# Minibinder variants against a C_GCAxxG_C_C family protein

The target was a C_GCAxxG_C_C family protein from Oscillospiraceae, possibly a single domain of it.

Target sequence: MNRYEEKARAYFLSGYNCAQAVFLAFAEESGLDKNITLKIASSFGGGMGRLKEVCGALSGGFMAMGLLQGYYDAEDKDAKAAHYDSVHDVGEAFRAEYKTLLCRELLPGQTDEFKRPCIDYVGCAARLVSEKLNLN

Starting binder sequence: GEEEEEEEDEESLELYREMLERLLELLENGASNSELEEVLEEFEAVFEENYPDSYYYEVIEVFIALVEFGDKDVLREVVRQQLAFVFDQ

The predicted pose of the binder on its target:
């Protein structure tokens, strides 16, 4: 049982979008203000505001990776490379599970209806991030 | 076929509503983890037996995890939101 996975799924069920749900599950322990957390992630639901591009659950996971272990020094090329490698690894693991990163491909035939399969994508993204960051 | 699927969907949805109402009552009355687990495990068994492919069966597992982690405030809010979104819309 993975606490981050189940907390993210619970936040999704509470009505947060998929990006908000995943990001909040990690950010709540960081000290970042909850409203700031939710606002930052809000644009990425619906595969980036209904463009149905990158899965919002994965975007929320990448935000969590940035918040907790991201680089910030523009001159530190090694930190940038290491961070991108970690993000890339998580993205590839998600793709290995679901064959795609794209909302429109994860939800074929869906328009704007209730997105029940997204609870699985939210859970998976949170689990993959927690494992990559060595969190319980 | 299709009529049977719609009937099972309606039955599982009504069972889920019953669970949510019982959980909300318990949560608002300060029920123990054991009391919440007992209700959740009762409905888990019914869903496993009768509606094992139901979306609501997966949701029950999330609720069980919330109780195990001690996140009863989160569970109360999820139960309230599910009742509001699923049944009052």
């Amino acid at each position: 049982m993975n606490r981050y996975e189940e907390k993210a799924r619970a936040y999704f069920l509470s009505g947060y979008n998929c990006a908000q749900a995943v990001f909040l599950a990690f950010a709540e322990e960081s000290g970042l203000d909850k409203n700031i957390t939710l606002k930052i992630a809000s644009s990425f639901g619906g595969g980036m505001g209904r463009l149905k591009e990158v899965c919002g659950a994965l975007s929320g996971g990448f935000m969590a990776m940035g918040l907790l272990q991201g680089y910030y020094d523009a001159e530190d090329k090694d930190a940038k490379a290491a961070h991108y490698d970690s993000v890339h690894d998580v993205g590839e693991a998600f793709r290995a599970e679901y064959k795609t990163l794209l909302c429109r491909e994860l939800l074929p035939g869906q328009t704007d209806e209730f997105k029940r399969p997204c609870i699985d994508y939210v859970g998976c993204a949170a689990r993959l991030v927690s494992e990559k960051l060595n969190l319980n | 076929g299709e009529e049977e699927e719609e009937e099972e969907d309606e039955e599982s949805l009504e069972l889920y509503r019953e669970m949510l109402e019982r959980l909300l009552e318990l949560l608002e009355n300060g029920a123990s983890n054991s009391e919440l687990e007992e209700v959740l495990e009762e409905f888990e068994a019914v869903f496993e037996e009768n509606y094992p492919d139901s979306y609501y069966y997966e949701v029950i597992e999330v609720f069980i995890a919330l109780v195990e982690f001690g996140d009863k405030d989160v569970l109360r809010e999820v139960v309230r939101q599910q009742l509001a979104f699923v049944f009052d819309q």

Every structure and outcome below was computed, and none was confirmed by experiment.

## The target's N-terminal region

The starting design served as the first template, and the first variant was A65S+F69K, both in binder helix 3. A65 had rested against target M1 and E6, and F69 against target M1, N2, R3 and E6. The pair was predicted to be severely damaging. The variant could not be placed reliably on the target, so its contacts were unknown. Two nonpolar side chains had become polar, which may have spoiled the packing, but their effects could not be separated.

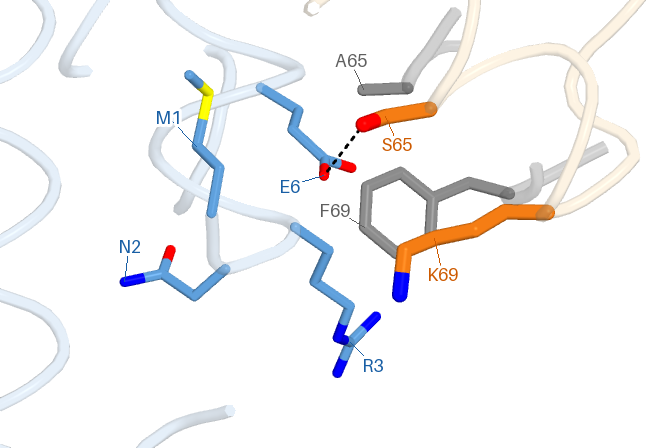
Binder A65S+F69K beside target M1, N2, R3 and E6, with old side chains in gray, new ones in orange and target residues in blue. Here and below, any dashes link polar atoms that lie close in one sampled model; some don't hold up in repeat predictions, and the text doesn't count them.

F69Q+V74Y replaced the same phenylalanine along with V74, a helix 4 residue that lay against target Y11. This variant scored far below the template, again with no trustworthy binding arrangement. Glutamine lacks a broad, flat face to lay on the target's N-terminus, and tyrosine needs much more room than valine. Either could have been responsible.

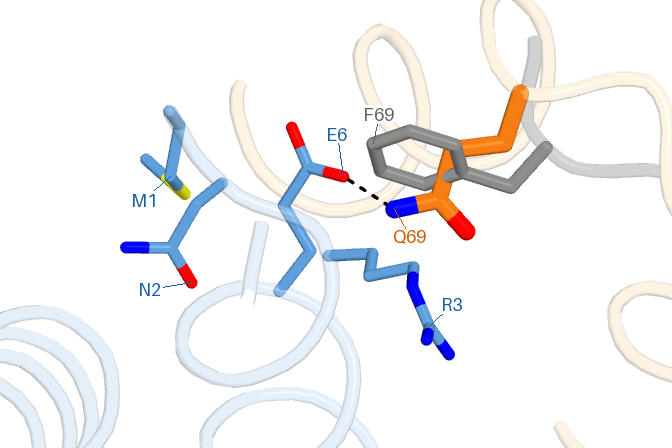
Binder F69Q with target M1, N2, R3 and E6.

D71G removed a side chain from the loop between binder helices 3 and 4. The aspartate had formed salt bridges with target R3 and K7 and also leaned on K7. The substitution was predicted to diminish binding, and the complex became uncertain. The likely cost was the loss of a negative charge facing two positive ones, although glycine may also have loosened the loop.

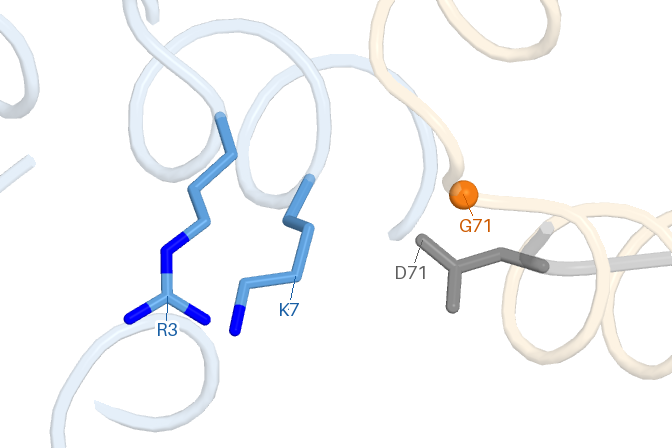
Binder D71G near target R3 and K7.

A65G took away the methyl group that touched target M1 and E6. The result was a poorer predicted binder, with no dependable model of its interface. Even a methyl can fill a useful space, and glycine is much less favorable in a helix than alanine, so both packing and helix stability may have suffered.

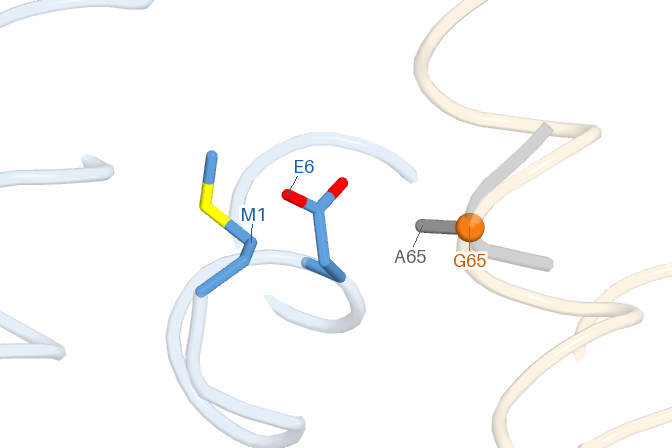
Binder A65G alongside target M1 and E6.

## Around target L13 and R9

V78L enlarged a helix 4 side chain that sat against target A10 and L13. It was predicted to diminish binding sharply, leaving no convincing position for the binder. Leucine is nonpolar like valine but reaches farther from the backbone. The two helices probably approached too closely here to accommodate it.

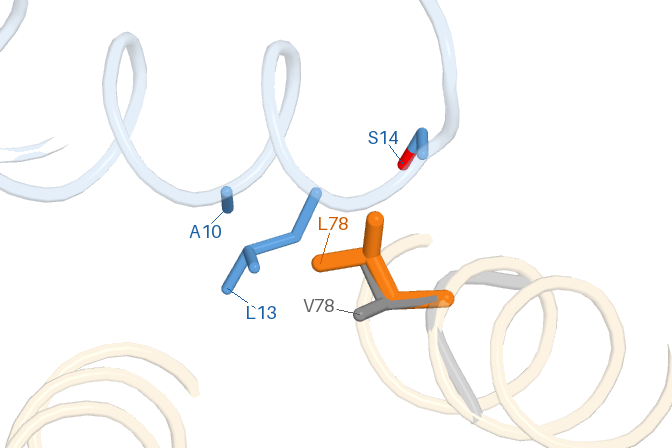
Binder V78L, superimposed on the template's pose, with target A10, L13 and S14.

Q82N shortened a helix 4 side chain that hydrogen bonded to the backbone of target L13. The substitution was predicted to be tolerated, with essentially no change. N82 made the same bond, suggesting that either amide could reach. Elsewhere, binder Y56 lost its hydrogen bond to target R116, binder F69 its contact with target E6, and binder D71 its salt bridge to target K7, all without evident cost. The template kept Q82.

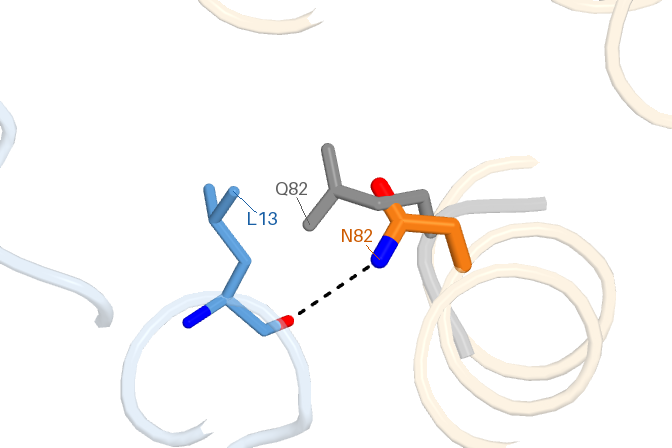
Binder Q82N next to target L13.

E58Q neutralized a helix 3 glutamate that paired with target R9 but also lay near the like charge of target D120. The variant scored level with the template and was not adopted. Q58 gave up the salt bridge and hydrogen bonded to D120, so the lost attraction may have been offset by the new bond and reduced repulsion. The bonds from binder Y56 to target R116 and from binder D71 to target K7 also disappeared, as did the contact of binder A65 with target M1.

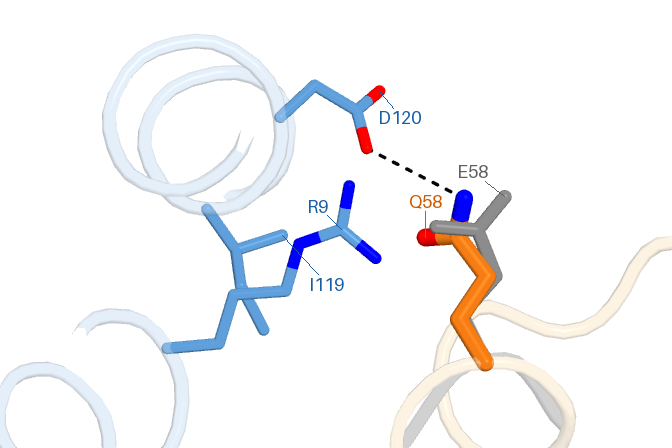
Binder E58Q among target R9, I119 and D120.

## The face of binder helix 3

A65S was next tried alone, adding a hydroxyl to the methyl that met target M1 and E6. It was predicted to be damaging, and no reliable complex emerged. Since serine and glycine both fared worse than alanine, the position seemed to favor a small, nonpolar helix former. The loss was milder than with A65S+F69K, suggesting that the lysine had added a cost in that pair.

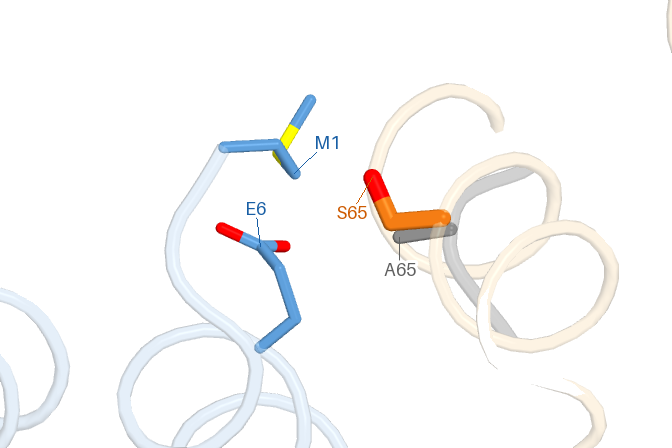
Binder A65S with target M1 and E6.

V62A trimmed a valine that nestled among target R9, A10 and L13. This variant scored below the template, and its placement on the target was unresolved. Removing two methyl groups probably left a gap in the middle of the nonpolar contact.

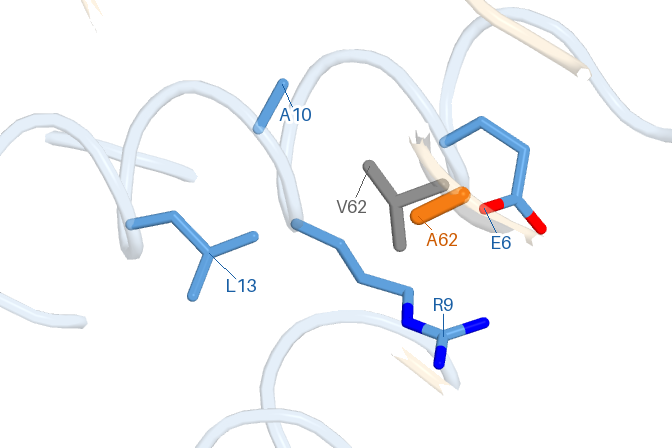
Binder V62A, overlaid on the template's pose, with target E6, R9, A10 and L13.

V62L put a larger side chain in place of the valine against target R9, A10 and L13. It too was a poorer predicted binder, without a credible docked structure. With losses on both sides of valine's size, the site appeared to need a particular shape as well as nonpolar character.

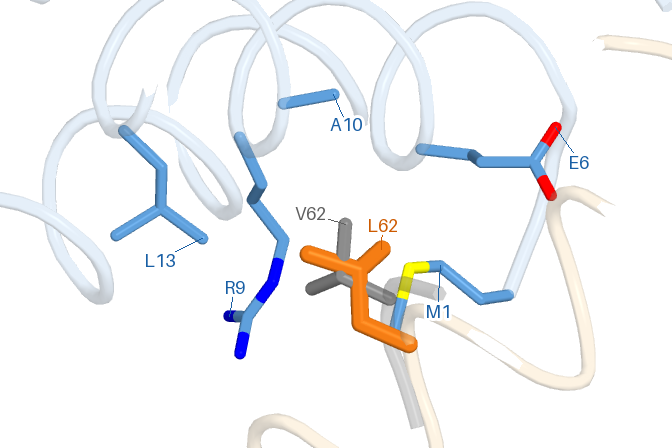
Binder V62L facing target M1, E6, R9, A10 and L13.

V62I+F69N altered both the valine over target R9, A10 and L13 and the ring at the target's N-terminus. The combination was predicted to diminish binding, and its contacts could not be established. Isoleucine keeps valine's branching but adds a carbon, while asparagine offers far less packing surface than phenylalanine. Neither was tested alone, so the result did not show whether isoleucine fitted.

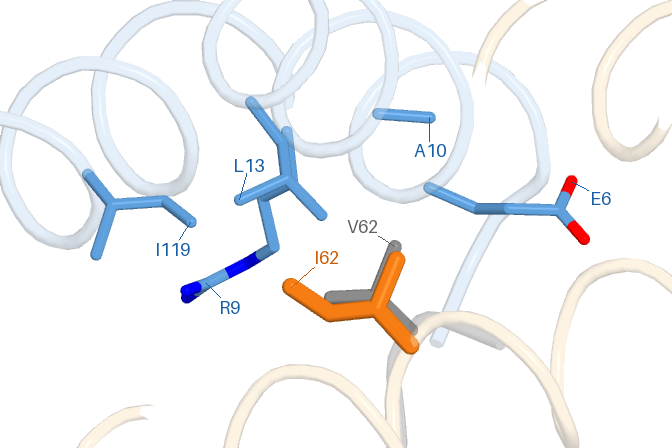
Binder V62I with target E6, R9, A10, L13 and I119.

F69Q by itself replaced the ring that covered target M1, N2, R3 and E6. The variant scored far below the template and had no well-defined binding mode. This substitution was therefore enough to account for the large loss with F69Q+V74Y, leaving the effect of V74Y unknown. A flexible amide apparently could not reproduce the fit of the phenyl ring.

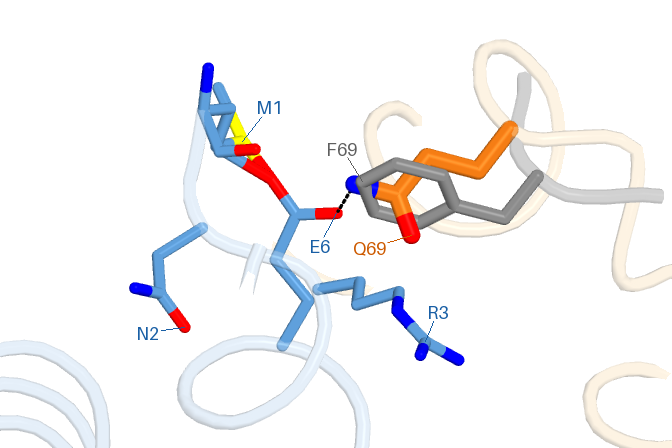
Binder F69Q on its own, beside target M1, N2, R3 and E6.

V62K introduced a long, charged side chain where valine had met target R9, A10 and L13. It was predicted to be severely damaging, more so than alanine or leucine, and the binder's position was again uncertain. Beyond a poor fit, lysine would probably have brought a positive charge into a nonpolar patch next to target R9.

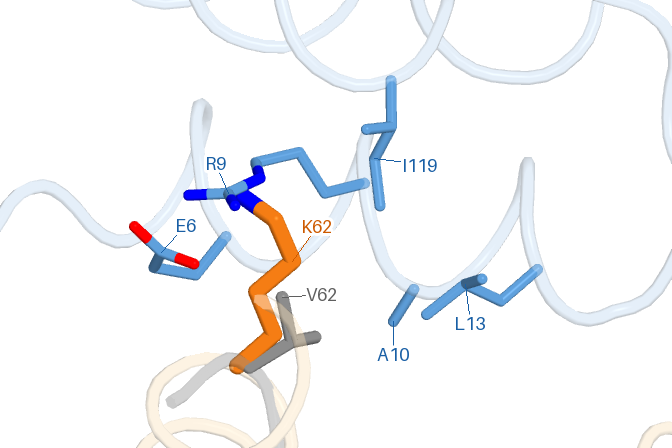
Binder V62K, placed on the template's pose, with target E6, R9, A10, L13 and I119.

## Binder helices 1 and 4

E5A+Q81G combined a substitution in helix 1, where E5 had no persistent target contact, with one in helix 4, where Q81 lay against target S14. The pair was predicted to boost binding greatly and became the new template. A5 still had no regular contact, and G81 only grazed target L13 and S14. Binder E77 now packed against target Y16 and hydrogen bonded to it, and binder L66 reached target K7. Three contacts were lost: binder V62 with target L13, binder F69 with target E6, and the salt bridge from binder D71 to target K7. Removing the glutamine side chain may have let helix 4 settle more snugly, but neither substitution was isolated, so the gain belonged to the pair.

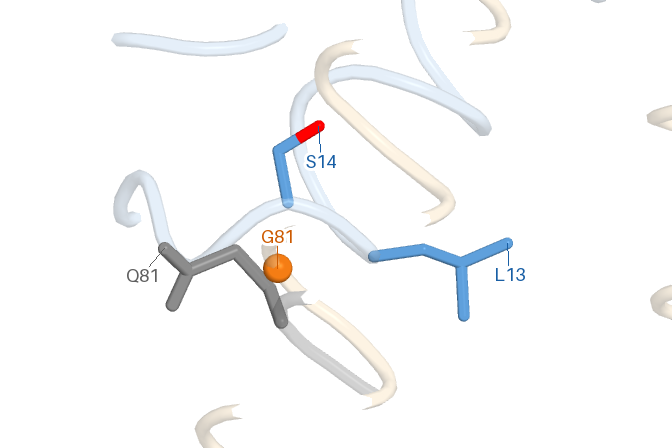
Binder Q81G beside target L13 and S14.

D9K reversed a charge in binder helix 1, at a position with no sustained target contact. The variant scored below the new template. K9 merely brushed target E113, while binder Y55 lost a contact it had in this template with target L13, and binder Y56 lost its hydrogen bond to target R116. That bond had disappeared harmlessly in earlier variants, so the contacts did not clearly explain the decline.

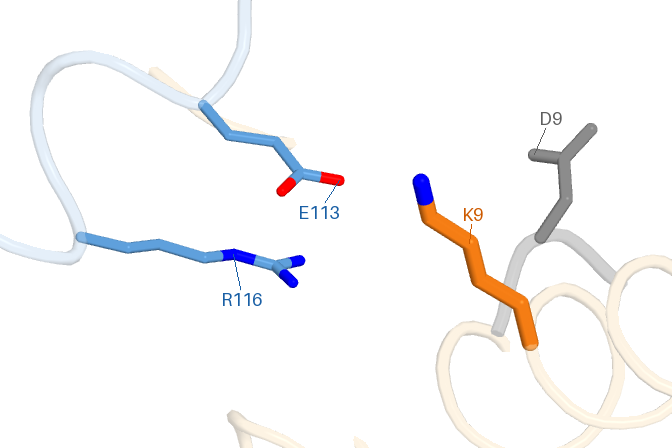
Binder D9K near target E113 and R116.

F85Q replaced a helix 4 ring that, in the current template, rested on target S14 and G15. It was predicted to be advantageous and was carried forward. Q85 hydrogen bonded to the backbone of target L13 and S14. These residues lie where a target helix gives way to a loop, and backbone groups at such a spot often lack partners. An amide could satisfy them as a phenyl ring could not, which probably explained the gain.

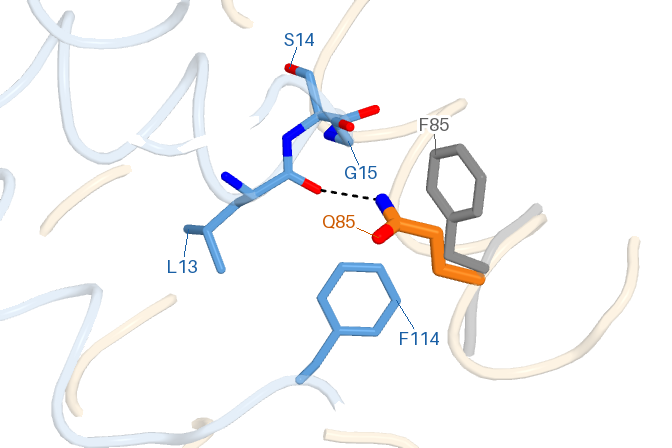
Binder F85Q with target L13, S14, G15 and F114.

## Along the target's first helix

F69W+Q82R enlarged two binder side chains. In the template, F69 lay on target M1, N2 and R3, while Q82 packed against target L13 and hydrogen bonded to its backbone. The variant was a much poorer predicted binder, and no reliable interface was obtained. Tryptophan may have been too bulky at one end, or arginine too long for the backbone bond at the other. The pair did not distinguish these possibilities.

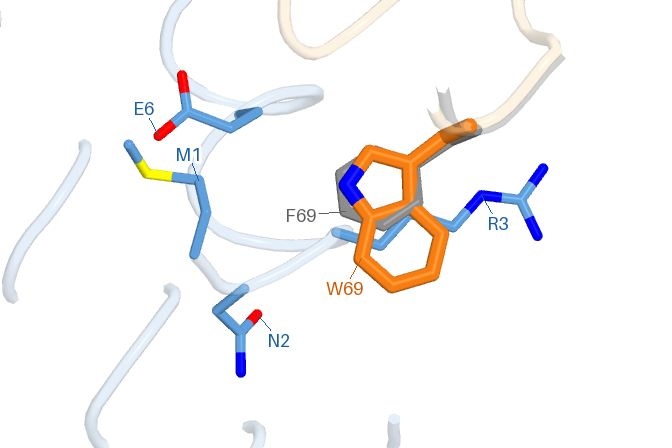
Binder F69W against target M1, N2, R3 and E6.

E3R+D71F changed binder E3, which had no lasting target contact, and binder D71, which paired with target R3 and leaned on target K7. Together they were predicted to diminish binding. The new arginine found no steady partner. F71 packed against target R3 and K7 but could not form a salt bridge, and binder L66 lost contact with K7. As with D71G, the result suggested a preference for negative charge here, although E3R may have contributed.

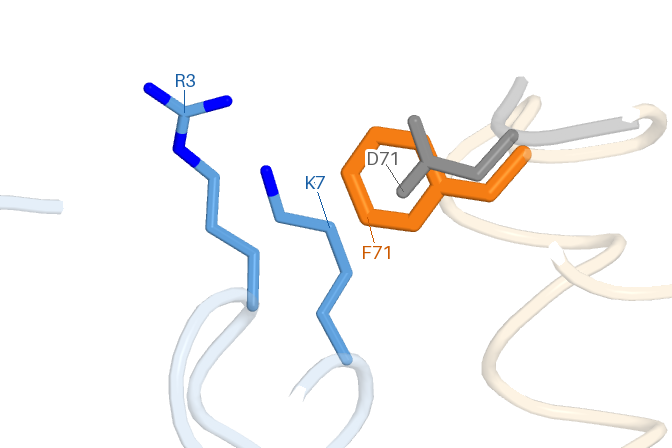
Binder D71F beside target R3 and K7.

V78A shrank the helix 4 valine that touched target A10 and L13 and whose backbone hydrogen bonded to target S14. It scored above the template and was kept. A78 retained the A10 contact and the backbone bond but no longer reached L13. Binder Y55 gained target I119 while losing target L13, binder E77 gained packing on target S14, and binder Q85 lost its bond to the S14 backbone. Together with the large loss for leucine on the starting template, this suggested a tight space where less bulk allowed a better fit.

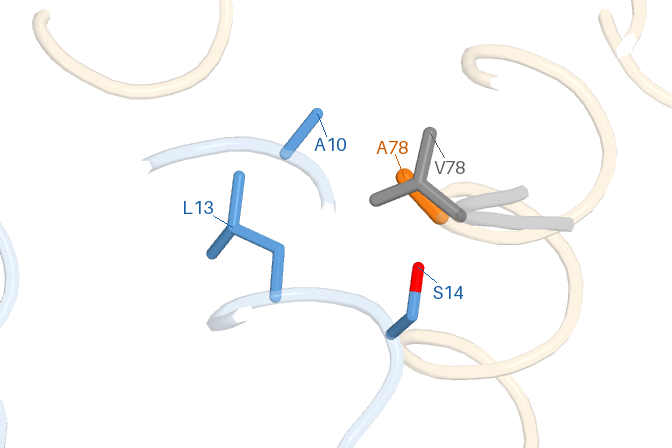
Binder V78A with target A10, L13 and S14.

## The assembled interface

The best design carried E5A+V78A+Q81G+F85Q. It was a far better predicted binder than the starting design, and its interface was modelled with confidence.

Final binder sequence: GEEEAEEEDEESLELYREMLERLLELLENGASNSELEEVLEEFEAVFEENYPDSYYYEVIEVFIALVEFGDKDVLREAVRGQLAQVFDQ

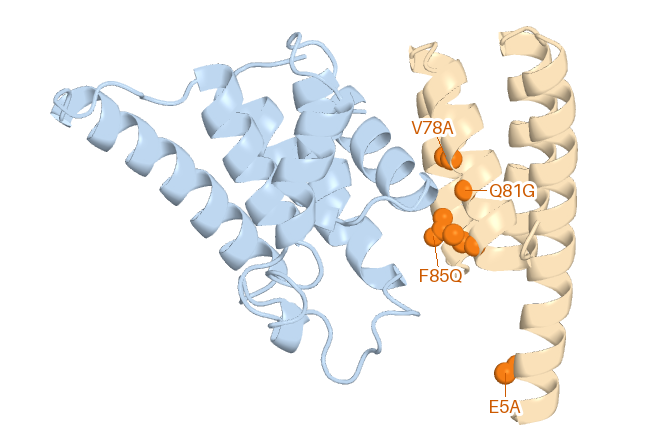
The whole final complex, with the target in pale blue, the binder in pale orange and the side chains that differ from the start as orange spheres.

## What the predictions favored

The predictions favored binder helices 3 and 4 fitted closely against the target's first helix and N-terminus. On helix 3, the preferred residues were valine at 62 over target R9 and A10, alanine at 65 against target M1 and E6, and phenylalanine at 69 on target M1, N2 and R3. Every variant that altered one of these scored lower, although several carried a second substitution. In the following loop, aspartate at 71 was favored opposite target R3.

On helix 4, the predictions favored little bulk near target A10 and S14, with alanine at 78 and glycine at 81, the latter tested only with E5A. Amides suited the backbone of target L13: glutamine or asparagine at 82, and glutamine rather than phenylalanine at 85. Binder position 58 accepted either glutamate or glutamine.

Other contacts in the final model were not tested individually. Binder E77 met target S14 and Y16 and formed a salt bridge with target K34, and binder Y55 and Y56 engaged target R116. Binder V59, L66, E68 and V74 added packing along the target's N-terminal stretch.

The changes to avoid, according to the predictions, were lysine or a change of size at binder position 62, glycine or serine at 65, loss of the phenyl ring at 69, removal of the acid at 71, lysine at 9 and extra bulk at 78.